The target is the penicillinase repressor from Planctomycetales, with the sequence: MAKSNSKRPALSPLEHAVMQIVWSDQPLTGEDVRERMDETHGLKTSTVRTLLRRLEAKGYVTHDIEGRTFIYRATVEQTNVAASAVRSIVDKFCSGSVENLLVGLVDDKLISSERLQELAQQIASAEEEQAKHNKPKRTKRS

The starting design is a 69-residue minibinder: HMSDEEYKRRAKKEAKKLAEKLGVDENSEEIEFAFGASPEDAEKIGRELFKSEEDYQIFLKYMKLFRNN

Backbone model:
Amino acid sequence: MAKSNSKRPALSPLEHAVMQIVWSDQPLTGEDVRERMDETHGLKTSTVRTLLRRLEAKGYVTHDIEGRTFIYRATVEQTNVAASAVRSIVDKFCSGSVENLLVGLVDDKLISSERLQELAQQIASAEEEQAKHNKPKRTKRS
Amino acid sequence: HMSDEEYKRRAKKEAKKLAEKLGVDENSEEIEFAFGASPEDAEKIGRELFKSEEDYQIFLKYMKLFRNN
Repeated sequence: MAKSNSKRPALSPLEHAVMQIVWSDQPLTGEDVRERMDETHGLKTSTVRTLLRRLEAKGYVTHDIEGRTFIYRATVEQTNVAASAVRSIVDKFCSGSVENLLVGLVDDKLISSERLQELAQQIASAEEEQAKHNKPKRTKRS
Repeated sequence: HMSDEEYKRRAKKEAKKLAEKLGVDENSEEIEFAFGASPEDAEKIGRELFKSEEDYQIFLKYMKLFRNN
């Protein structure tokens, strides 16, 4: 039986721009979002409000009410959204195989096999260091 | 006598037509959003969506036709 994957709808480019601000500066008001977008997009308050409503409907933000003002926070971590997007690509185009994705990246020269080997070594070294520092301490009876 | 729902349906249809014409079907939702935004914001959104001047001008023509119908 296939697992139900009730994931949030994808972010549009404009919605992603808003989420970058929310992840960076939360908690914040809609006007705070508009002000930070002003340098790149220059959108009206009503447009930004509509974007925040769409994001809330898609499950990316929530709000609290403080006085008469909505205060927005992200409901998902940025890294989780990125991981979910990568999983979707793997499922759709790589037959569920992350290994096939990695081979494809190497074949298309988006990463070299030398760099991939180097990263694997760095990860192994980091895991060894983490295990050394997080190893449960066995108490010695005396 | 166009209802809000008919306006939204028409915007979705026209956005799909433009996206298909320009080979950017993945952007259909954002084009639809631009069609419903103020004219000033629609132009800004279109500038982000369409980096080539040719495609941007086609977007502007579709937006004008949509708003004038």

The site on the target combines helical residues (Pro13, Leu14, Glu15, His41, Thr47, Thr50, Leu51, Arg54 and Lys58) with loop residues (Ala10, Ser12, Gly42, Leu43 and Lys44). It offers nonpolar side chains alongside hydrogen-bonding groups and several positive charges, and the binder faces it mainly with helices 2 and 3. All structures and outcomes described here are computed predictions rather than laboratory measurements. Each mutant is built on, and compared with, the current lead, which is initially the starting design.

## Mutant 1: Glu48Ser

Predicted affinity falls with Glu48Ser in helix 3. Glu48 rests against the target's His41, and serine may be too short to reach it. The mutant cannot be placed reliably on the target, so its own contacts are unknown.

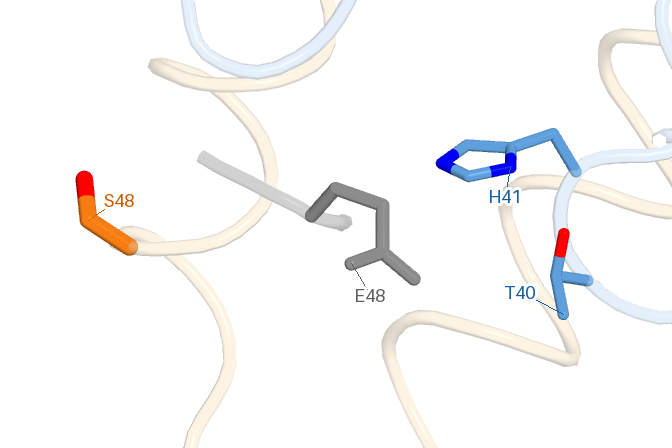
Glu48Ser overlaid on the lead's pose, with the old side chain in gray, the new one in orange and target residues Thr40 and His41 in blue. Throughout, dashed lines are the polar contacts of just the one model drawn; the text goes by what most predictions agree on, which may be fewer bonds.

## Mutant 2: Phe33Pro

Phe33Pro, in helix 2, is predicted to destabilize the complex. The phenyl ring lies against target Leu14, Thr47, Thr50, Leu51 and Arg54, whereas the mutant has no well-defined binding mode. Proline probably covers less of this surface and, lacking an amide hydrogen, may also distort the helix.

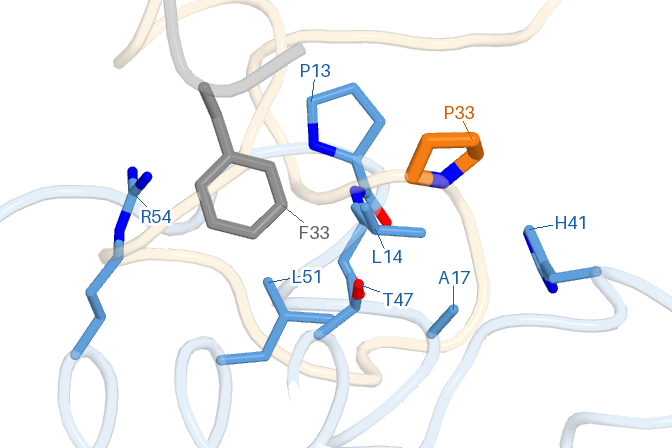
Phe33Pro superimposed on the lead's pose, near target Leu14, Thr47, Leu51 and Arg54.

## Mutant 3: Ala34Tyr

The neighboring edit, Ala34Tyr, underperforms in silico. Ala34 makes no consistent contact with the target and the mutant's placement is uncertain, so contacts do not explain the result. A large ring might crowd the binder's own fold.

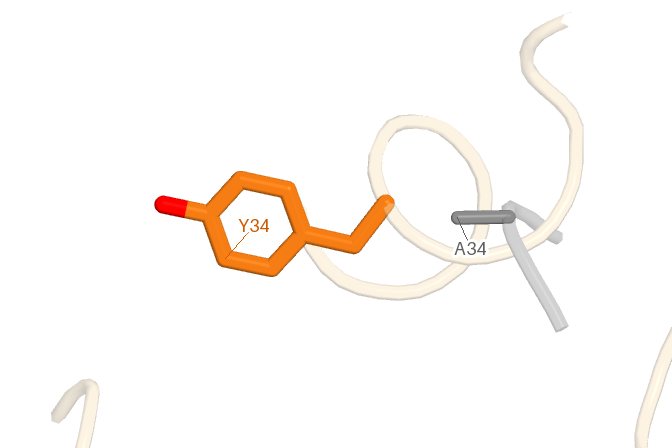
Ala34Tyr laid onto the lead's pose, with no target residue close enough to draw.

## Mutant 4: Asp41Ser

With Asp41Ser in helix 3, the design is predicted to bind worse. Asp41 nestles against target Leu43 and Lys44 and hydrogen-bonds to Thr47 and the Lys44 backbone. No dependable arrangement emerges for the mutant, but a short, neutral hydroxyl seems unlikely to serve both partners as the carboxylate does.

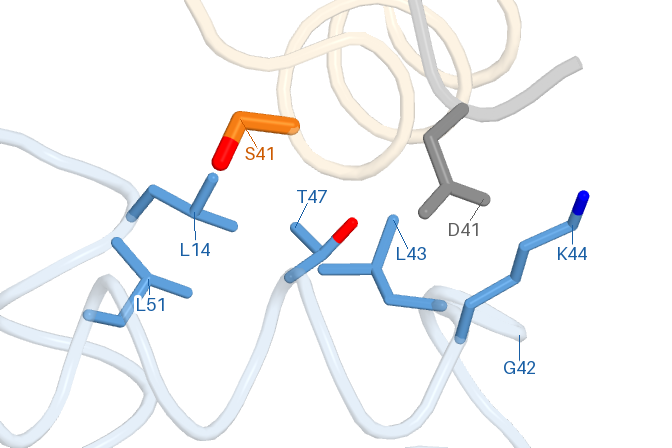
Asp41Ser overlaid on the lead's pose, beside target Leu43, Lys44 and Thr47.

## Mutant 5: Phe33Glu

Phe33Glu lowers predicted affinity. The ring's broad contact in the middle of the site gives way to an unresolved interface. Although target Arg54 is nearby, burying a charge against Leu14 and Leu51 plausibly costs more than any ion pair could repay.

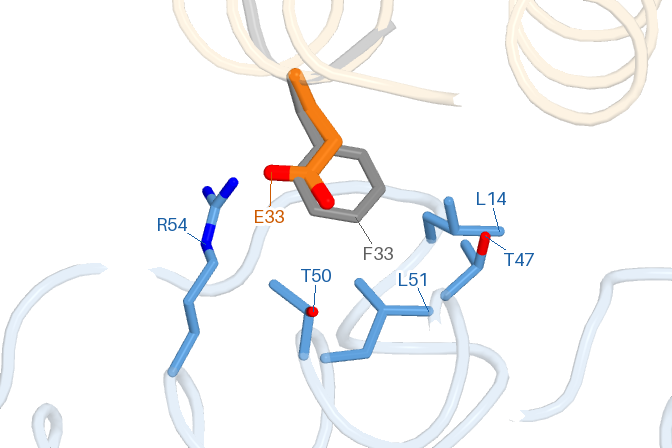
Phe33Glu laid onto the lead's pose, among target Leu14, Thr47, Thr50, Leu51 and Arg54.

## Mutant 6: Ser38Gln

Ser38Gln, in the loop between helices 2 and 3, underperforms the current lead in silico. Serine only grazes the target's Lys44, and where glutamine would sit is unclear. It may add bulk and flexibility without offering the lysine a complementary charge.

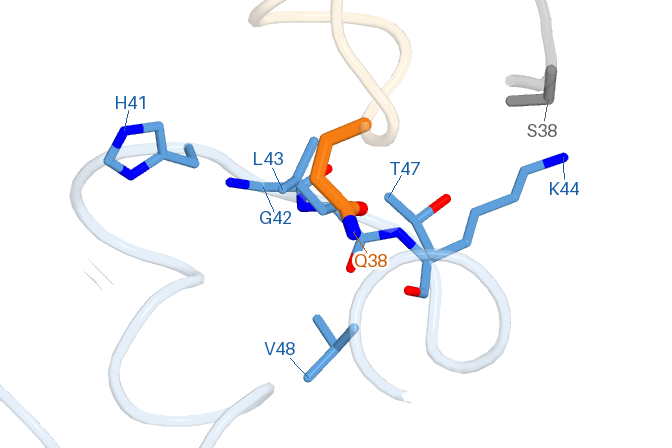
Ser38Gln superimposed on the lead's pose, near target Leu43, Lys44 and Thr47.

## Mutant 7: Asp41Trp

Asp41Trp is predicted to destabilize the complex. The modelled mutant does not settle convincingly on the target. An indole cannot accept hydrogen bonds from target Thr47 and the Lys44 backbone as aspartate can, and it is probably too large for this space.

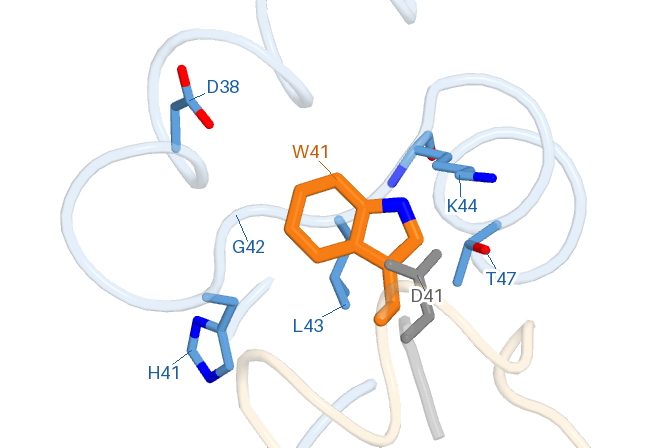
Asp41Trp overlaid on the lead's pose, with target Gly42, Leu43, Lys44 and Thr47.

## Mutant 8: Ile45Val

Predicted affinity drops with Ile45Val in helix 3. Isoleucine makes a nonpolar contact with target Leu14, while the contacts of valine cannot be assigned with confidence. Valine keeps the branching but is one carbon smaller, which suggests that reach matters here.

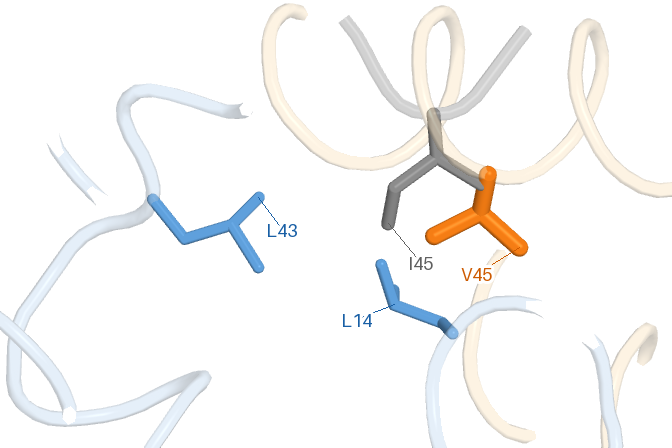
Ile45Val with target Leu14 and Leu43.

## Mutant 9: Glu48His

The Glu48His mutant is predicted to bind worse. Its position on the target is poorly defined, so the contact with target His41 may or may not survive. Since serine also fares worse, the length and negative charge of glutamate may both suit that neighbor.

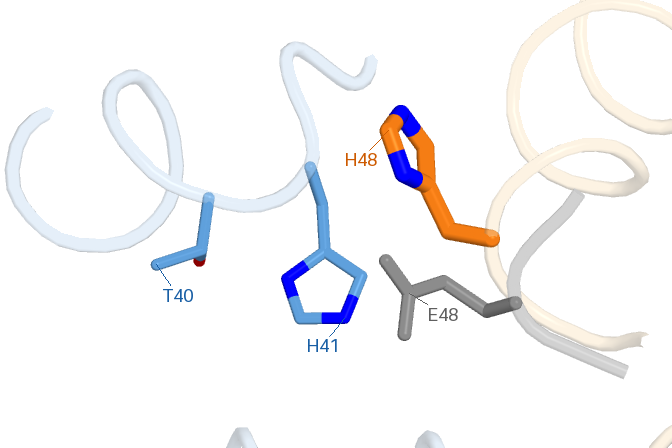
Glu48His laid onto the lead's pose, beside target Thr40 and His41.

## Mutant 10: Phe33Gln

In silico, Phe33Gln underperforms. No trustworthy geometry replaces the ring's fit against the target patch around Leu51. Glutamine is neutral yet loses ground as glutamate does, which points to polarity, and not just charge, as the likely problem.

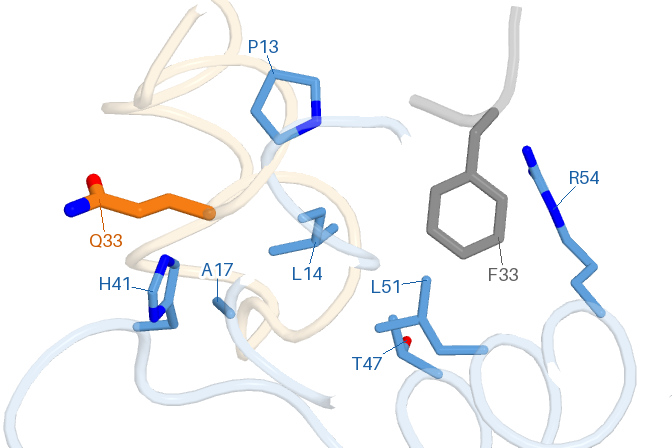
Phe33Gln superimposed on the lead's pose, near target Leu14, Thr47, Leu51 and Arg54.

## Mutant 11: Tyr56Ala

Tyr56Ala, in helix 4, reduces predicted affinity, and the starting design remains the current lead. Tyr56 has no persistent partner on the target and the mutant's binding mode is unresolved, so contacts offer no explanation. The ring may help support the binder's fold.

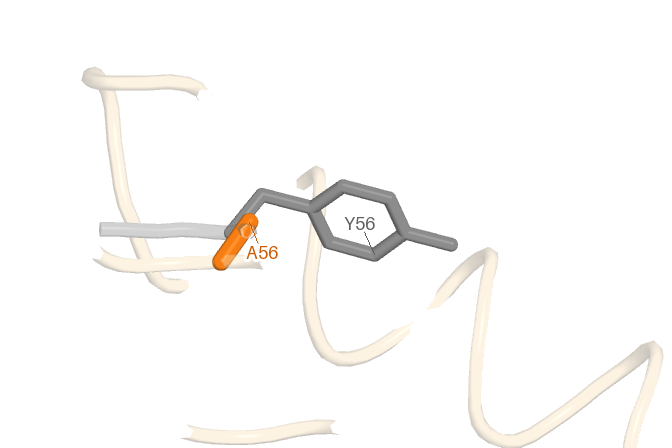
Tyr56Ala overlaid on the lead's pose, with no target residue near enough to show.

## Mutant 12: Ser38Asp

Predicted affinity rises with Ser38Asp, and the edit is carried forward. Where serine only brushes target Lys44, aspartate lies against it and forms a salt bridge. The contrast with glutamine suggests that negative charge is what this loop position rewards.

Elsewhere, binder Glu30 gains a salt bridge with target Arg54 but also approaches the like-charged Glu15. Binder Glu48 now touches target Leu14, and the binder's own Lys44 loses its packing against target Gly42.

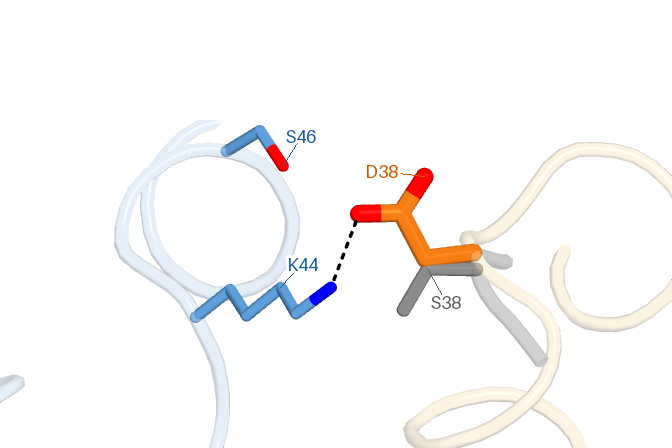
Ser38Asp with target Lys44 and Ser46.

## Mutant 13: Phe33Leu

Phe33Leu outperforms the current lead in silico and is retained alongside Ser38Asp. Leucine meets target Thr47, Thr50, Leu51 and Arg54, just as phenylalanine does in the Ser38Asp design. Taken with proline, glutamate and glutamine, this implies a need for a nonpolar, helix-compatible side chain that does not have to be aromatic.

The unchanged partners do not explain the gain, but nearby shifts might. Binder Glu30 moves against target Pro13 and away from Glu15, giving up its salt bridge with Arg54. Binder Glu29 gains a backbone hydrogen bond to target Arg54, though it comes near Glu15, and binder Asp41 loses packing against target Thr47.

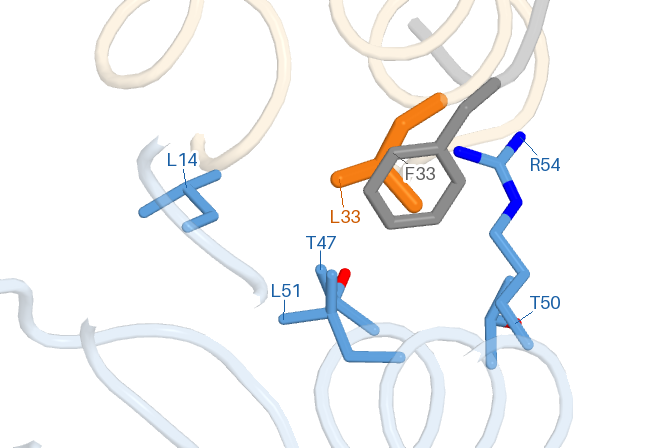
Phe33Leu among target Leu14, Thr47, Thr50, Leu51 and Arg54.

## Mutant 14: Asp41Ile

With Asp41Ile, predicted affinity falls sharply, and the edit is dropped. The mutant has no reliable placement, and its side chain cannot reproduce the hydrogen bonds to target Thr47 and the Lys44 backbone. Serine, tryptophan and isoleucine all lose to aspartate, consistent with a specific preference for a compact carboxylate.

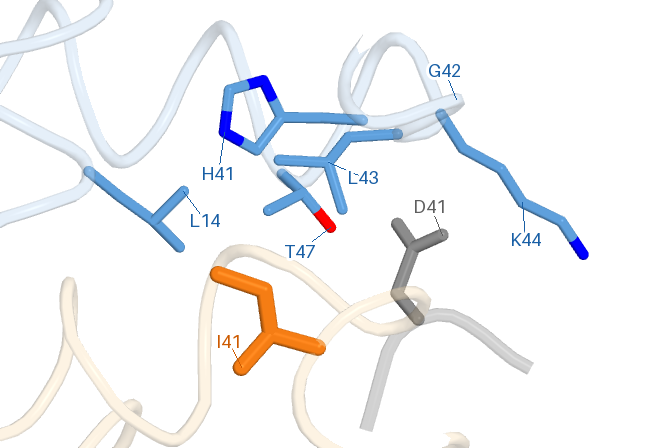
Asp41Ile laid onto the lead's pose, beside target Leu43, Lys44 and Thr47.

## Mutant 15: Glu30Asp

Glu30Asp, in helix 2, is predicted to stabilize the complex greatly, and this mutant becomes the current lead. Aspartate preserves the hydrogen bonds to target Ser12 and the Leu14 backbone and still touches Leu14, but no longer presses against Ser12 and Pro13. Meanwhile, binder Ile45 reaches target Leu43, binder Leu49 meets target Pro13, and binder Leu33 loses contact with target Arg54. Making the same hydrogen bonds with a shorter side chain may cost less conformational freedom and let helix 3 settle closer.

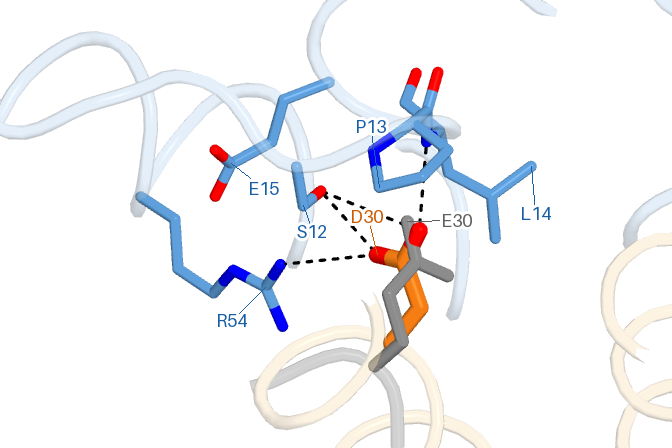
Glu30Asp with target Ser12, Pro13, Leu14, Glu15 and Arg54.

## Mutant 16: Ala42Phe

The Ala42Phe mutant is predicted to bind far worse and is set aside. Neither residue at this helix 3 position consistently touches the target, so direct contacts cannot account for the loss. The bulky ring may disturb the packing that positions binder Asp41 and Ile45.

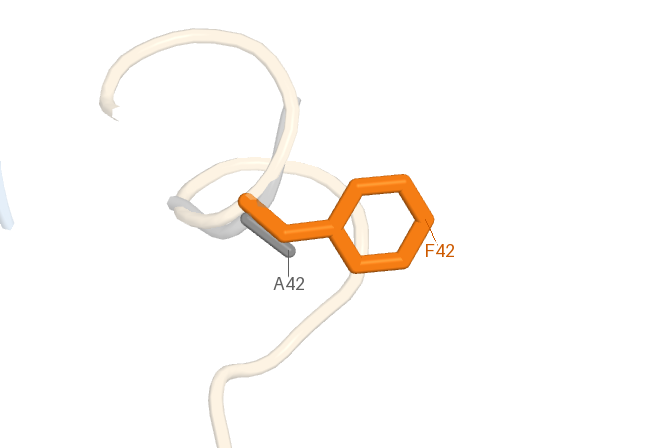
Ala42Phe, with no target residue close enough to draw.

## The final design and the target's preferences

The best design combines Glu30Asp, Phe33Leu and Ser38Asp. It has a confidently modelled interface and is predicted to bind far better than the starting design.

Its sequence is: HMSDEEYKRRAKKEAKKLAEKLGVDENSEDIELAFGADPEDAEKIGRELFKSEEDYQIFLKYMKLFRNN

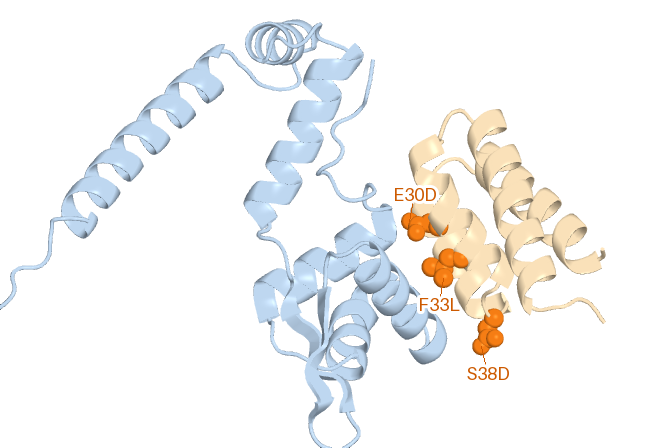
The final complex, with the target in pale blue, the binder in pale orange and the side chains that differ from the start as orange spheres.

The predictions favor short carboxylates around a nonpolar center. Binder Asp30 hydrogen-bonds to target Ser12 and the Leu14 backbone, and binder Asp41 to target Thr47 and the Lys44 backbone. Acidic side chains also match the target's positive charges, with binder Asp38 and Glu40 pairing with target Lys44, and binder Glu29 with target Lys58.

At the center, the preferred residues are leucine at binder position 33, against target Thr47, Thr50 and Leu51, and isoleucine at 45, against target Leu14 and Leu43. Glutamate is favored at 48, beside target His41. The interface is completed by binder Lys44 at target Gly42 and binder Leu49 at target Pro13, although these positions, like 29 and 40, are not varied here.

The predictions disfavor proline or polar side chains at 33, replacement of Asp41, glutamine at 38, a shorter side chain at 45, and serine or histidine at 48. They also argue against large rings at 34 and 42 and against trimming Tyr56 to alanine, even though none of these positions steadily contacts the target.